Scientist: The target is a PTS EIIA type-4 domain-containing protein from Gemmatimonadota, possibly just one domain of it: MTHLKGVVVAHAGLAAAMIAAAEQIAGSDSGLVAVSNVDCDRGTLEEKITVAVGDASAIVFIDMPSGSCLVAAMRRLGERQGVRVVTGVNLAMLVEFIFHRDGEPDEVAEHIAAVGARAVAAR

The starting design is a 67-residue minibinder: QKKIKRLKIKLKKNGEEFYIYMWINLETGKVNAFLTKFGEFLLDVSTNDPKELEEFIKKAKEIVKKQ

Predicted complex (target, then binder):
């Protein structure tokens, strides 16, 4: 079974920072790569996302539930077999990805989204 | 790059799903293990000592059993 690639698409340095935190918790060799929207125009972000995914089966994580990062991902990858997009990424999702990336894209994406939603609570 | 090994063990009790996540740094032999319930970390250990790992597993099973 091939392992899923995780592509984190986010503003500024957020993707790289979140990946570093996830790797501190769950170890290196995570399968996660960062894509920043810094200095990207309409087509540049789409291309960076497409290149980062390559020919792999993948989960694409987006920082916000809407916006330019999501639009760029959906334009290129919205109908691509073996690729799923998960919005509102948080650290719990990335840790979960690292331990479940040997699974099937649809099942892993649904599980990770559920985990991420449960991680959010007012205390 | 450094080599690691990962393992996940699913535990079920009364319709609740738990995981023990483990990863081992193969260069040092250090084990990192976590008991999780749907993303919540309930217990963790980072150790080179097999006895500490055995204690973690025992505690993790007790937590799950009490659900």
């Amino acid at each position: 079974m091939t392992h899923l690639k995780g592509v984190v698409v986010a503003h500024a340095g957020l993707a790289a920072a979140m990946i570093a935190a996830a790797e501190q918790i769950a170890g290196s060799d995570s399968g996660l790569v960062a894509v920043s929207n810094v200095d990207c125009d309409r087509g540049t972000l789409e291309e960076k996302i497409t290149v980062a995914v390559g020919d792999a089966s993948a989960i694409v994580f987006i920082d916000m539930p809407s916006g330019s990062c999501l639009v760029a991902a959906m334009r290129r990858l919205g109908e691509r077999q073996g690729v799923r997009v998960v919005t509102g990424v948080n650290l719990a999702m990335l840790v979960e990805f690292i331990f479940h990336r040997d699974g099937e894209p649809d099942e892993v994406a649904e599980h990770i989204a559920a985990v991420g939603a449960r991680a959010v609570a007012a205390r | 790059q450094k080599k690691i090994k990962r393992l996940k063990i699913k535990l079920k009790k009364n319709g609740e799903e738990f995981y023990i996540y483990m990863w081992i740094n193969l260069e040092t032999g250090k084990v990192n293990a976590f008991l999780t319930k749907f993303g919540e970390f309930l217990l963790d250990v980072s150790t080179n000592d097999p006895k500490e790992l055995e204690e973690f597993i025992k505690k993790a099973k007790e937590i799950v059993k009490k659900q």

Where do they meet?

Colleague: The binder's strands lie against target helices bearing I25, V95 to H100, and H111 to R118, and reach the target's G27 to S30 loop and D102. All structures and outcomes here are computed predictions, with no assay behind them.

Scientist: Each variant mutates the incumbent, the best binder so far, and is compared with it. What does I4H+F38L do?

Colleague: It is predicted to diminish binding. On the first strand, H4 trades isoleucine's contact with target G27 for a hydrogen bond to the target's S28 backbone. The binder's loop residue F38 lies across target H111, A114, V115 and R118, whereas leucine keeps only R118. That lost coverage may outweigh the new bonds, which include one from the binder's K37 backbone to target R118.

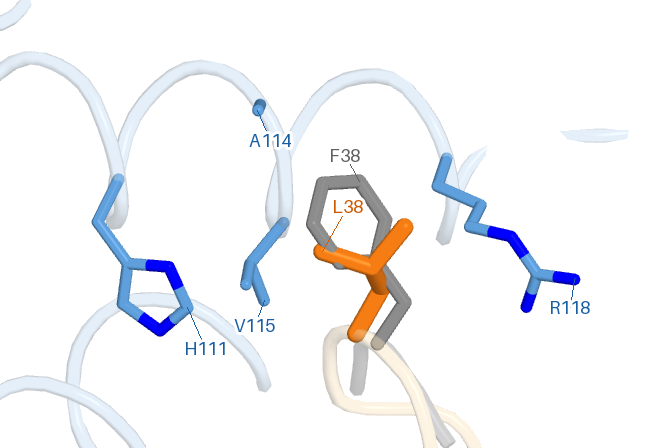
F38L, with the old side chain in gray, the new in orange, and target H111, A114, V115 and R118 in blue. Only one of the repeated predictions is pictured each time, with dashes for its possible hydrogen bonds; the description keeps to bonds found in a majority of the models.

Scientist: And M22Y+F34Q?

Colleague: This pair is predicted to diminish binding. Position 22, on the second strand, only grazes target F99 either way. On the third strand, F34 rests against target I25, which glutamine scarcely reaches. A polar amide is probably a poor partner for that hydrocarbon side chain.

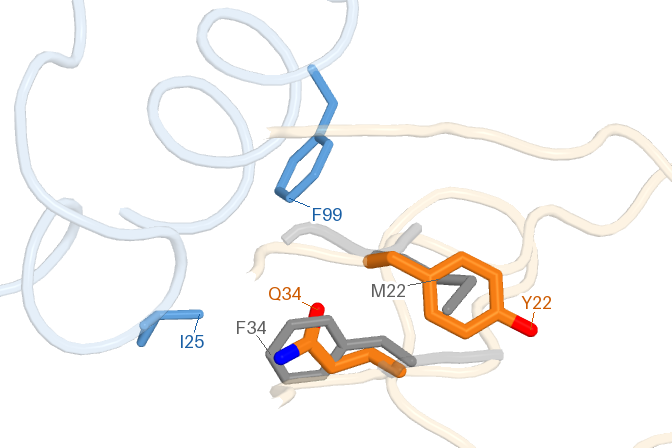
F34Q and M22Y beside target I25 and F99.

Scientist: What about I4Q+F38Y?

Colleague: Binding is predicted to diminish. Q4 exchanges the target's G27 for a hydrogen bond to its S28 backbone. Y38 retains only R118 of the target's helical patch, and binder F41 loses target V95. Thinner nonpolar packing could be responsible, but neither mutation is tested alone.

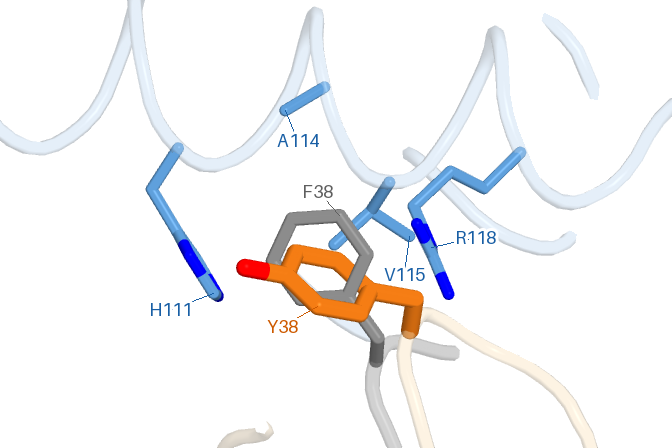
F38Y with target H111, A114, V115 and R118.

Scientist: How does Q1Y+Y19H fare?

Colleague: It is predicted to diminish binding. The binder's first residue loses a faint contact with target S28. On the second strand, Y19 leans on target H100, but the smaller histidine hardly meets it, and binder K8 stops packing there too. This suggests that the target's H100 is best kept well covered.

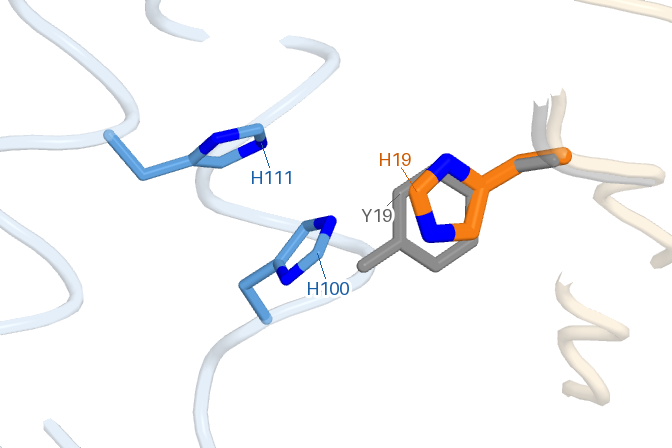
Y19H near target H100 and H111.

Scientist: What happens with R6H+F41W?

Colleague: Predicted binding diminishes. From the first strand, R6 hydrogen-bonds to the target backbone at A26, G27, S28 and D29 while lying against I98 and F99. Histidine keeps the packing but bonds only to A26, presumably lacking arginine's reach and spread of donors. On the fourth strand, W41 keeps target I25 but loses V95. Binder I4 and F34 also lose their packing.

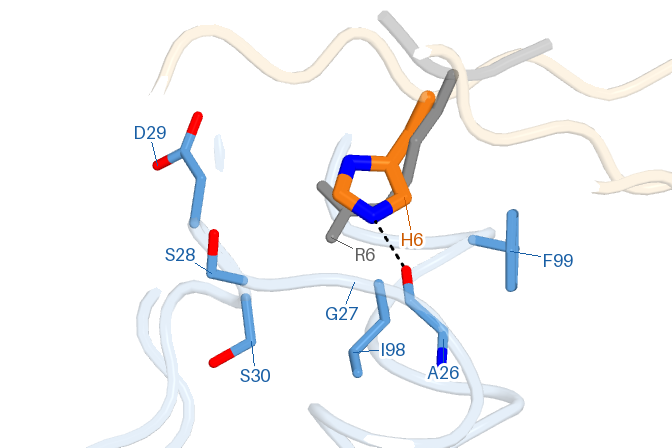
R6H with the target's A26 to S30 stretch, I98 and F99.

Scientist: And L7S+T36M+F38Y+F41M?

Colleague: Together they are predicted to boost binding, and this becomes the incumbent. Position 7 still just brushes target F99, and M36 newly grazes target E96. Y38 covers less than phenylalanine, keeping target V115 and R118, while M41 gives up target V95 and most of its contact with I25. The gains lie elsewhere: binder F34 now reaches target V95 and F99, and binder E16 forms a salt bridge with target R118. The interface may settle differently, but no single mutation can take the credit.

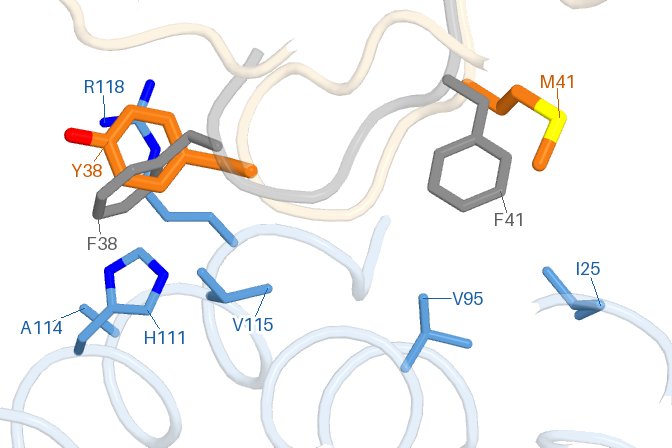
F38Y and F41M with target I25, V95, H111, A114, V115 and R118.

Scientist: What does Y21R+Y38F do to that incumbent?

Colleague: It is predicted to diminish binding sharply, and no reliable pose remains to inspect. Y21, on the second strand, hydrogen-bonds to target E96 and H100 and lays its ring against them and F99. Y38F restores a residue the starting design accommodates, so suspicion falls on R21. A flexible, charged chain may be unable to replace a ring tipped with a hydroxyl.

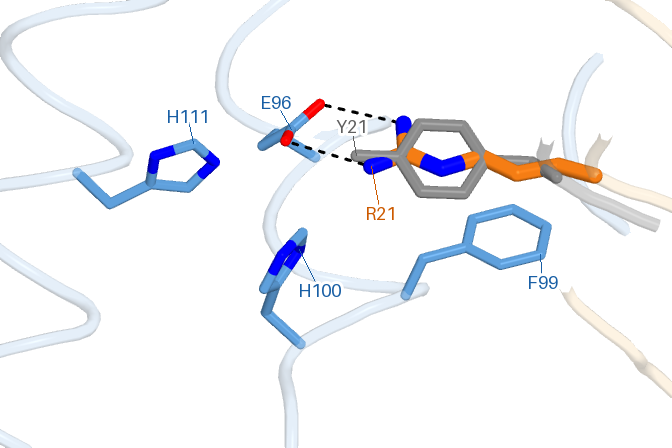
Y21R with target E96, F99, H100 and H111.

Scientist: How about R6M+Y19F?

Colleague: Predicted binding diminishes greatly, again without a trustworthy pose. Methionine has no side-chain donors to replace R6's bonds to the target loop, while F19 retains a ring that could meet target H100. Losing arginine seems the likelier cause, though the pair cannot prove it.

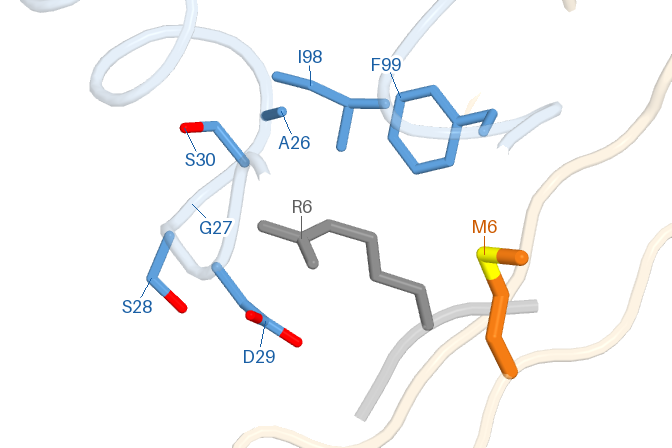
R6M with target A26 to S30, I98 and F99.

Scientist: And K2P+F18Y?

Colleague: This variant is predicted to boost binding and takes over as incumbent. Position 2 shifts from grazing target D29 to grazing S28, and binder Q1 gains a hydrogen bond to S28. Position 18 has no lasting target contact before or after. Proline might stiffen the binder's tip, but the contacts explain little.

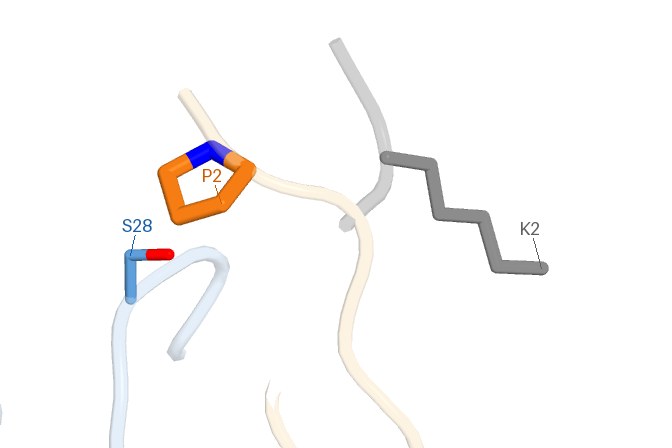
K2P near target S28, with the old binder laid onto the new pose.

Scientist: What comes of I4T+K30V?

Colleague: It is predicted to leave binding essentially unchanged, so the incumbent stays. T4 replaces contact with target G27 by hydrogen bonds to the backbone and side chain of S28, but binder Q1 loses its bond to that serine. These changes may cancel. Binder position 30 makes no steady contact in either form.

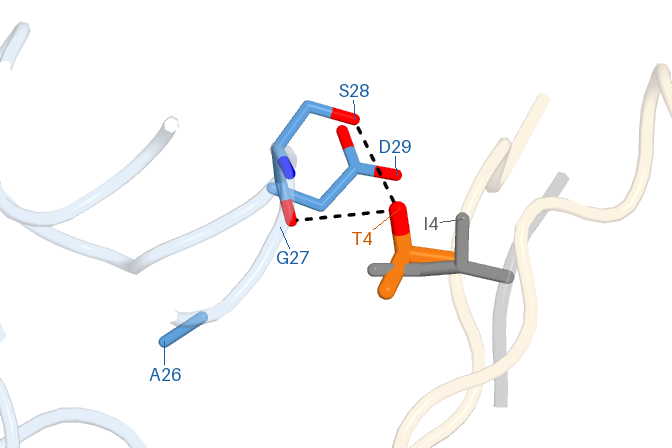
I4T beside target A26, G27, S28 and D29.

Scientist: And S7T+F34L?

Colleague: They are predicted to diminish binding. T7 brushes target F99 much as serine does. F34 spans target I25, V95 and F99, whereas leucine only skims I25, so being nonpolar appears insufficient. Binder W23 picks up packing against target I25 and F99 but loses its bond to the I25 backbone. Binder Q1 and I4 lose their contacts with the target loop as well.

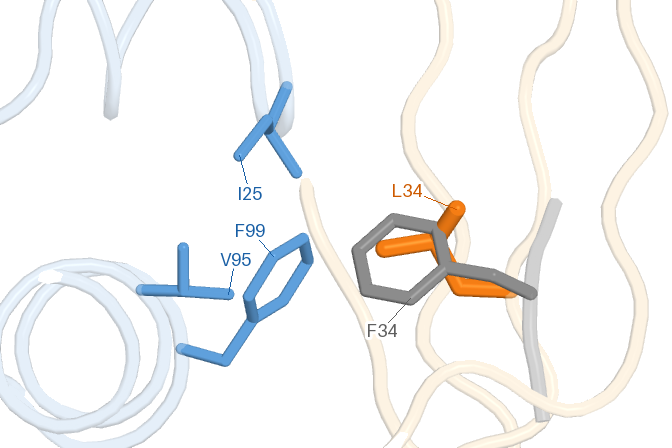
F34L with target I25, V95 and F99.

Scientist: What about F34N+E40T?

Colleague: Binding is predicted to diminish. Small, polar N34 leaves the same nonpolar patch with only a faint touch on target I25. T40 drops a marginal contact with target R123, and binder Y21 no longer packs against target H100. As with glutamine and leucine, the missing ring at 34 is a plausible cause.

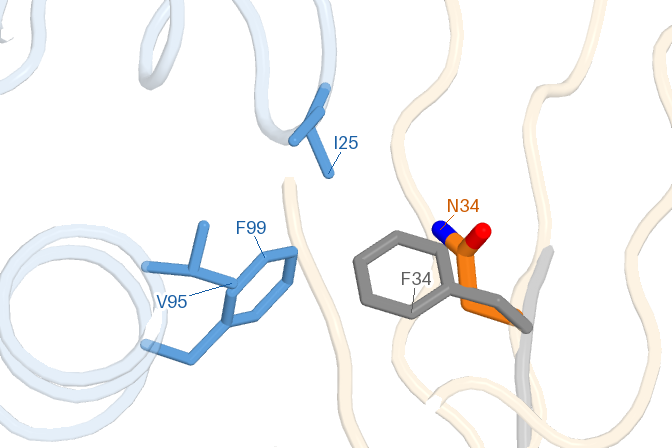
F34N facing target I25, V95 and F99.

Scientist: How does I4V+W23S compare?

Colleague: It is predicted to diminish binding. V4 keeps target G27 and adds S28, though binder Q1 loses its bond there. W23, on the second strand, hydrogen-bonds to the target's I25 backbone and covers A26 and G27. Serine bonds to the target's A26 backbone instead but supplies no such cover, so the indole's broad face probably matters.

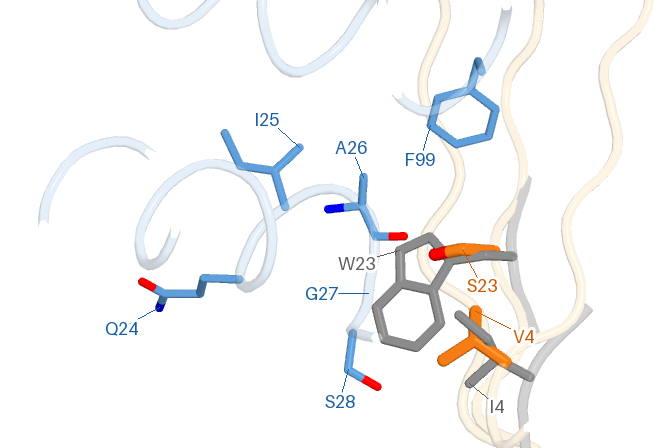
W23S and I4V with target Q24 to S28 and F99.

Scientist: And W23F+Y38K?

Colleague: The pair is predicted to diminish binding severely, leaving no dependable pose. Phenylalanine lacks the indole NH that bonds to the target's I25 backbone. Lysine puts a positive charge where Y38 lies against target R118, also positive. Either could be harmful, and their effects cannot be separated.

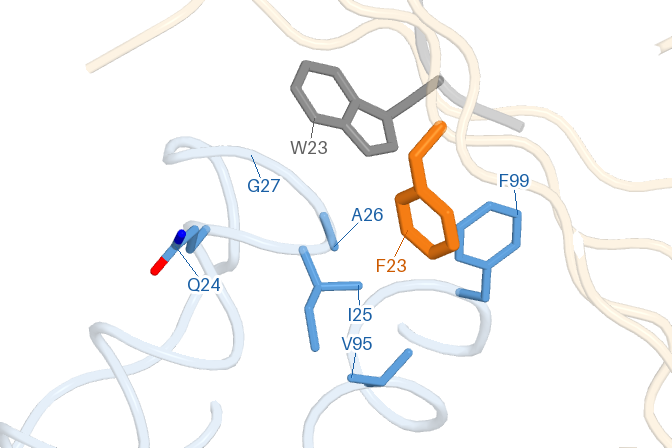
W23F with target Q24 to G27, V95 and F99.

Scientist: What does I4T+K37H give?

Colleague: A predicted boost in binding, making it the incumbent. T4 swaps contact with target G27 for a hydrogen bond to S28, and binder Q1 loses its own. The binder's K3 backbone gains a bond to target D29. H37, on the third strand, grazes target R118, where lysine has no steady contact. Since I4T is neutral alongside K30V, the companion mutation seems to matter. Less positive charge near target R118 might help.

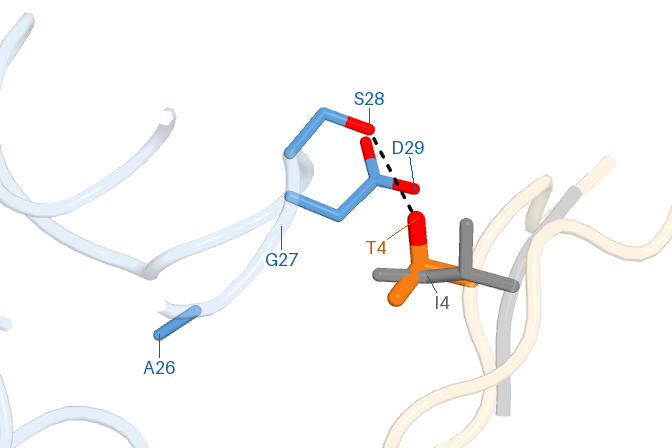
I4T with target A26, G27, S28 and D29.

Scientist: How about K8R+Y21W?

Colleague: It is predicted to diminish binding substantially. On the first strand, R8 preserves lysine's bond to the target's F99 backbone, packing against H100 and salt bridge with D102, and adds a bond to H100. W21 extends the packing to target V95 but forfeits tyrosine's hydrogen bonds to E96 and H100. Binder F34 also loses target V95 and F99. I infer that the bulkier ring both misses those polar partners and crowds F34.

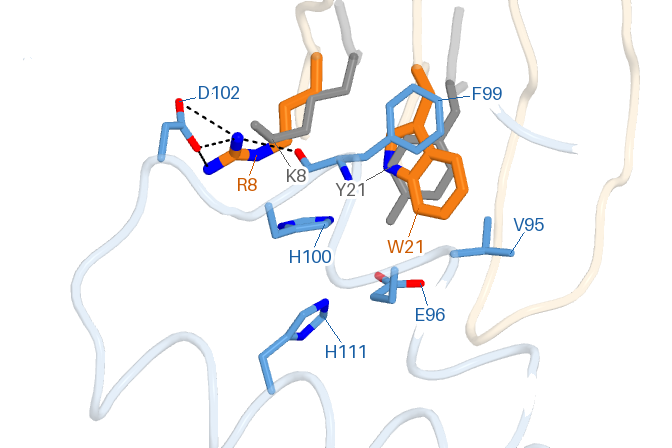
Y21W and K8R with target V95, E96, F99, H100, D102 and H111.

Scientist: And R6K+M22R+F34Y+Y38A?

Colleague: Predicted binding diminishes. K6 keeps its packing and the bonds to target A26 and S28, but loses G27 and D29. R22 merely brushes target F99, like methionine. Y34 bonds to the target's I25 backbone but abandons V95 and F99, and A38 loses target V115. The binder's P2 backbone gains a bond to target S28, while its K3 and T4 lose their bonds to that loop. The cost may be shared among these losses.

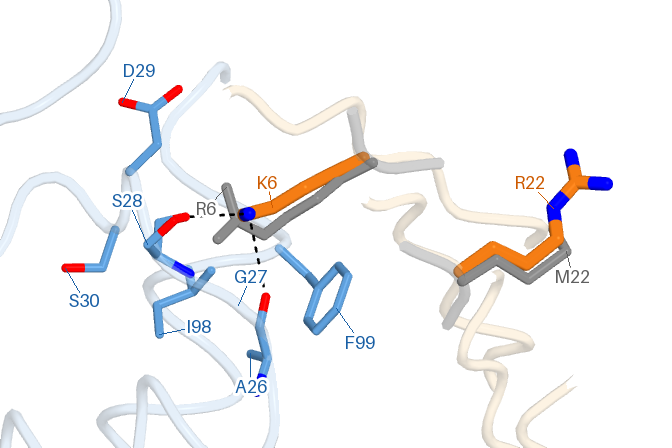
R6K and M22R with target A26 to S30, I98 and F99.

Scientist: Which design is best overall?

Colleague: The incumbent carrying K2P+I4T+L7S+F18Y+T36M+K37H+F38Y+F41M. It is predicted to boost binding greatly over the start, and its modelled interface is confident: QPKTKRSKIKLKKNGEEYYIYMWINLETGKVNAFLMHYGEMLLDVSTNDPKELEEFIKKAKEIVKKQ

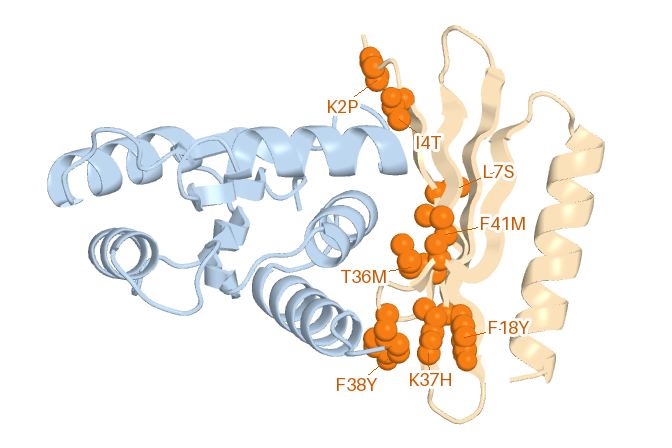
The whole final complex, with the target pale blue, the binder pale orange, and side chains that differ from the start as orange spheres.

Scientist: So what does this target want from a binder?

Colleague: The predictions favor arginine at binder position 6, bonding along the target's A26 to D29 backbone, and tyrosine at 21, combining ring packing with hydrogen bonds to target E96 and H100. They favor tryptophan at 23, both a donor to the target's I25 backbone and a cover for A26 and G27, and phenylalanine at 34, spanning target I25, V95 and F99.

Around that core, binder K8 pairs with target D102, and binder Y19 covers target H100 and H111. The target's R118 takes a salt bridge from binder E16 and, with V115, a ring at binder position 38. Threonine at binder position 4 suits target S28, though its benefit appears to depend on context.

The predictions argue against shorter or donor-free residues at 6, arginine or tryptophan at 21, losing the indole at 23, smaller or more polar residues at 34, and non-aromatic residues at 38. Every mutation comes with others, so these preferences remain inferences.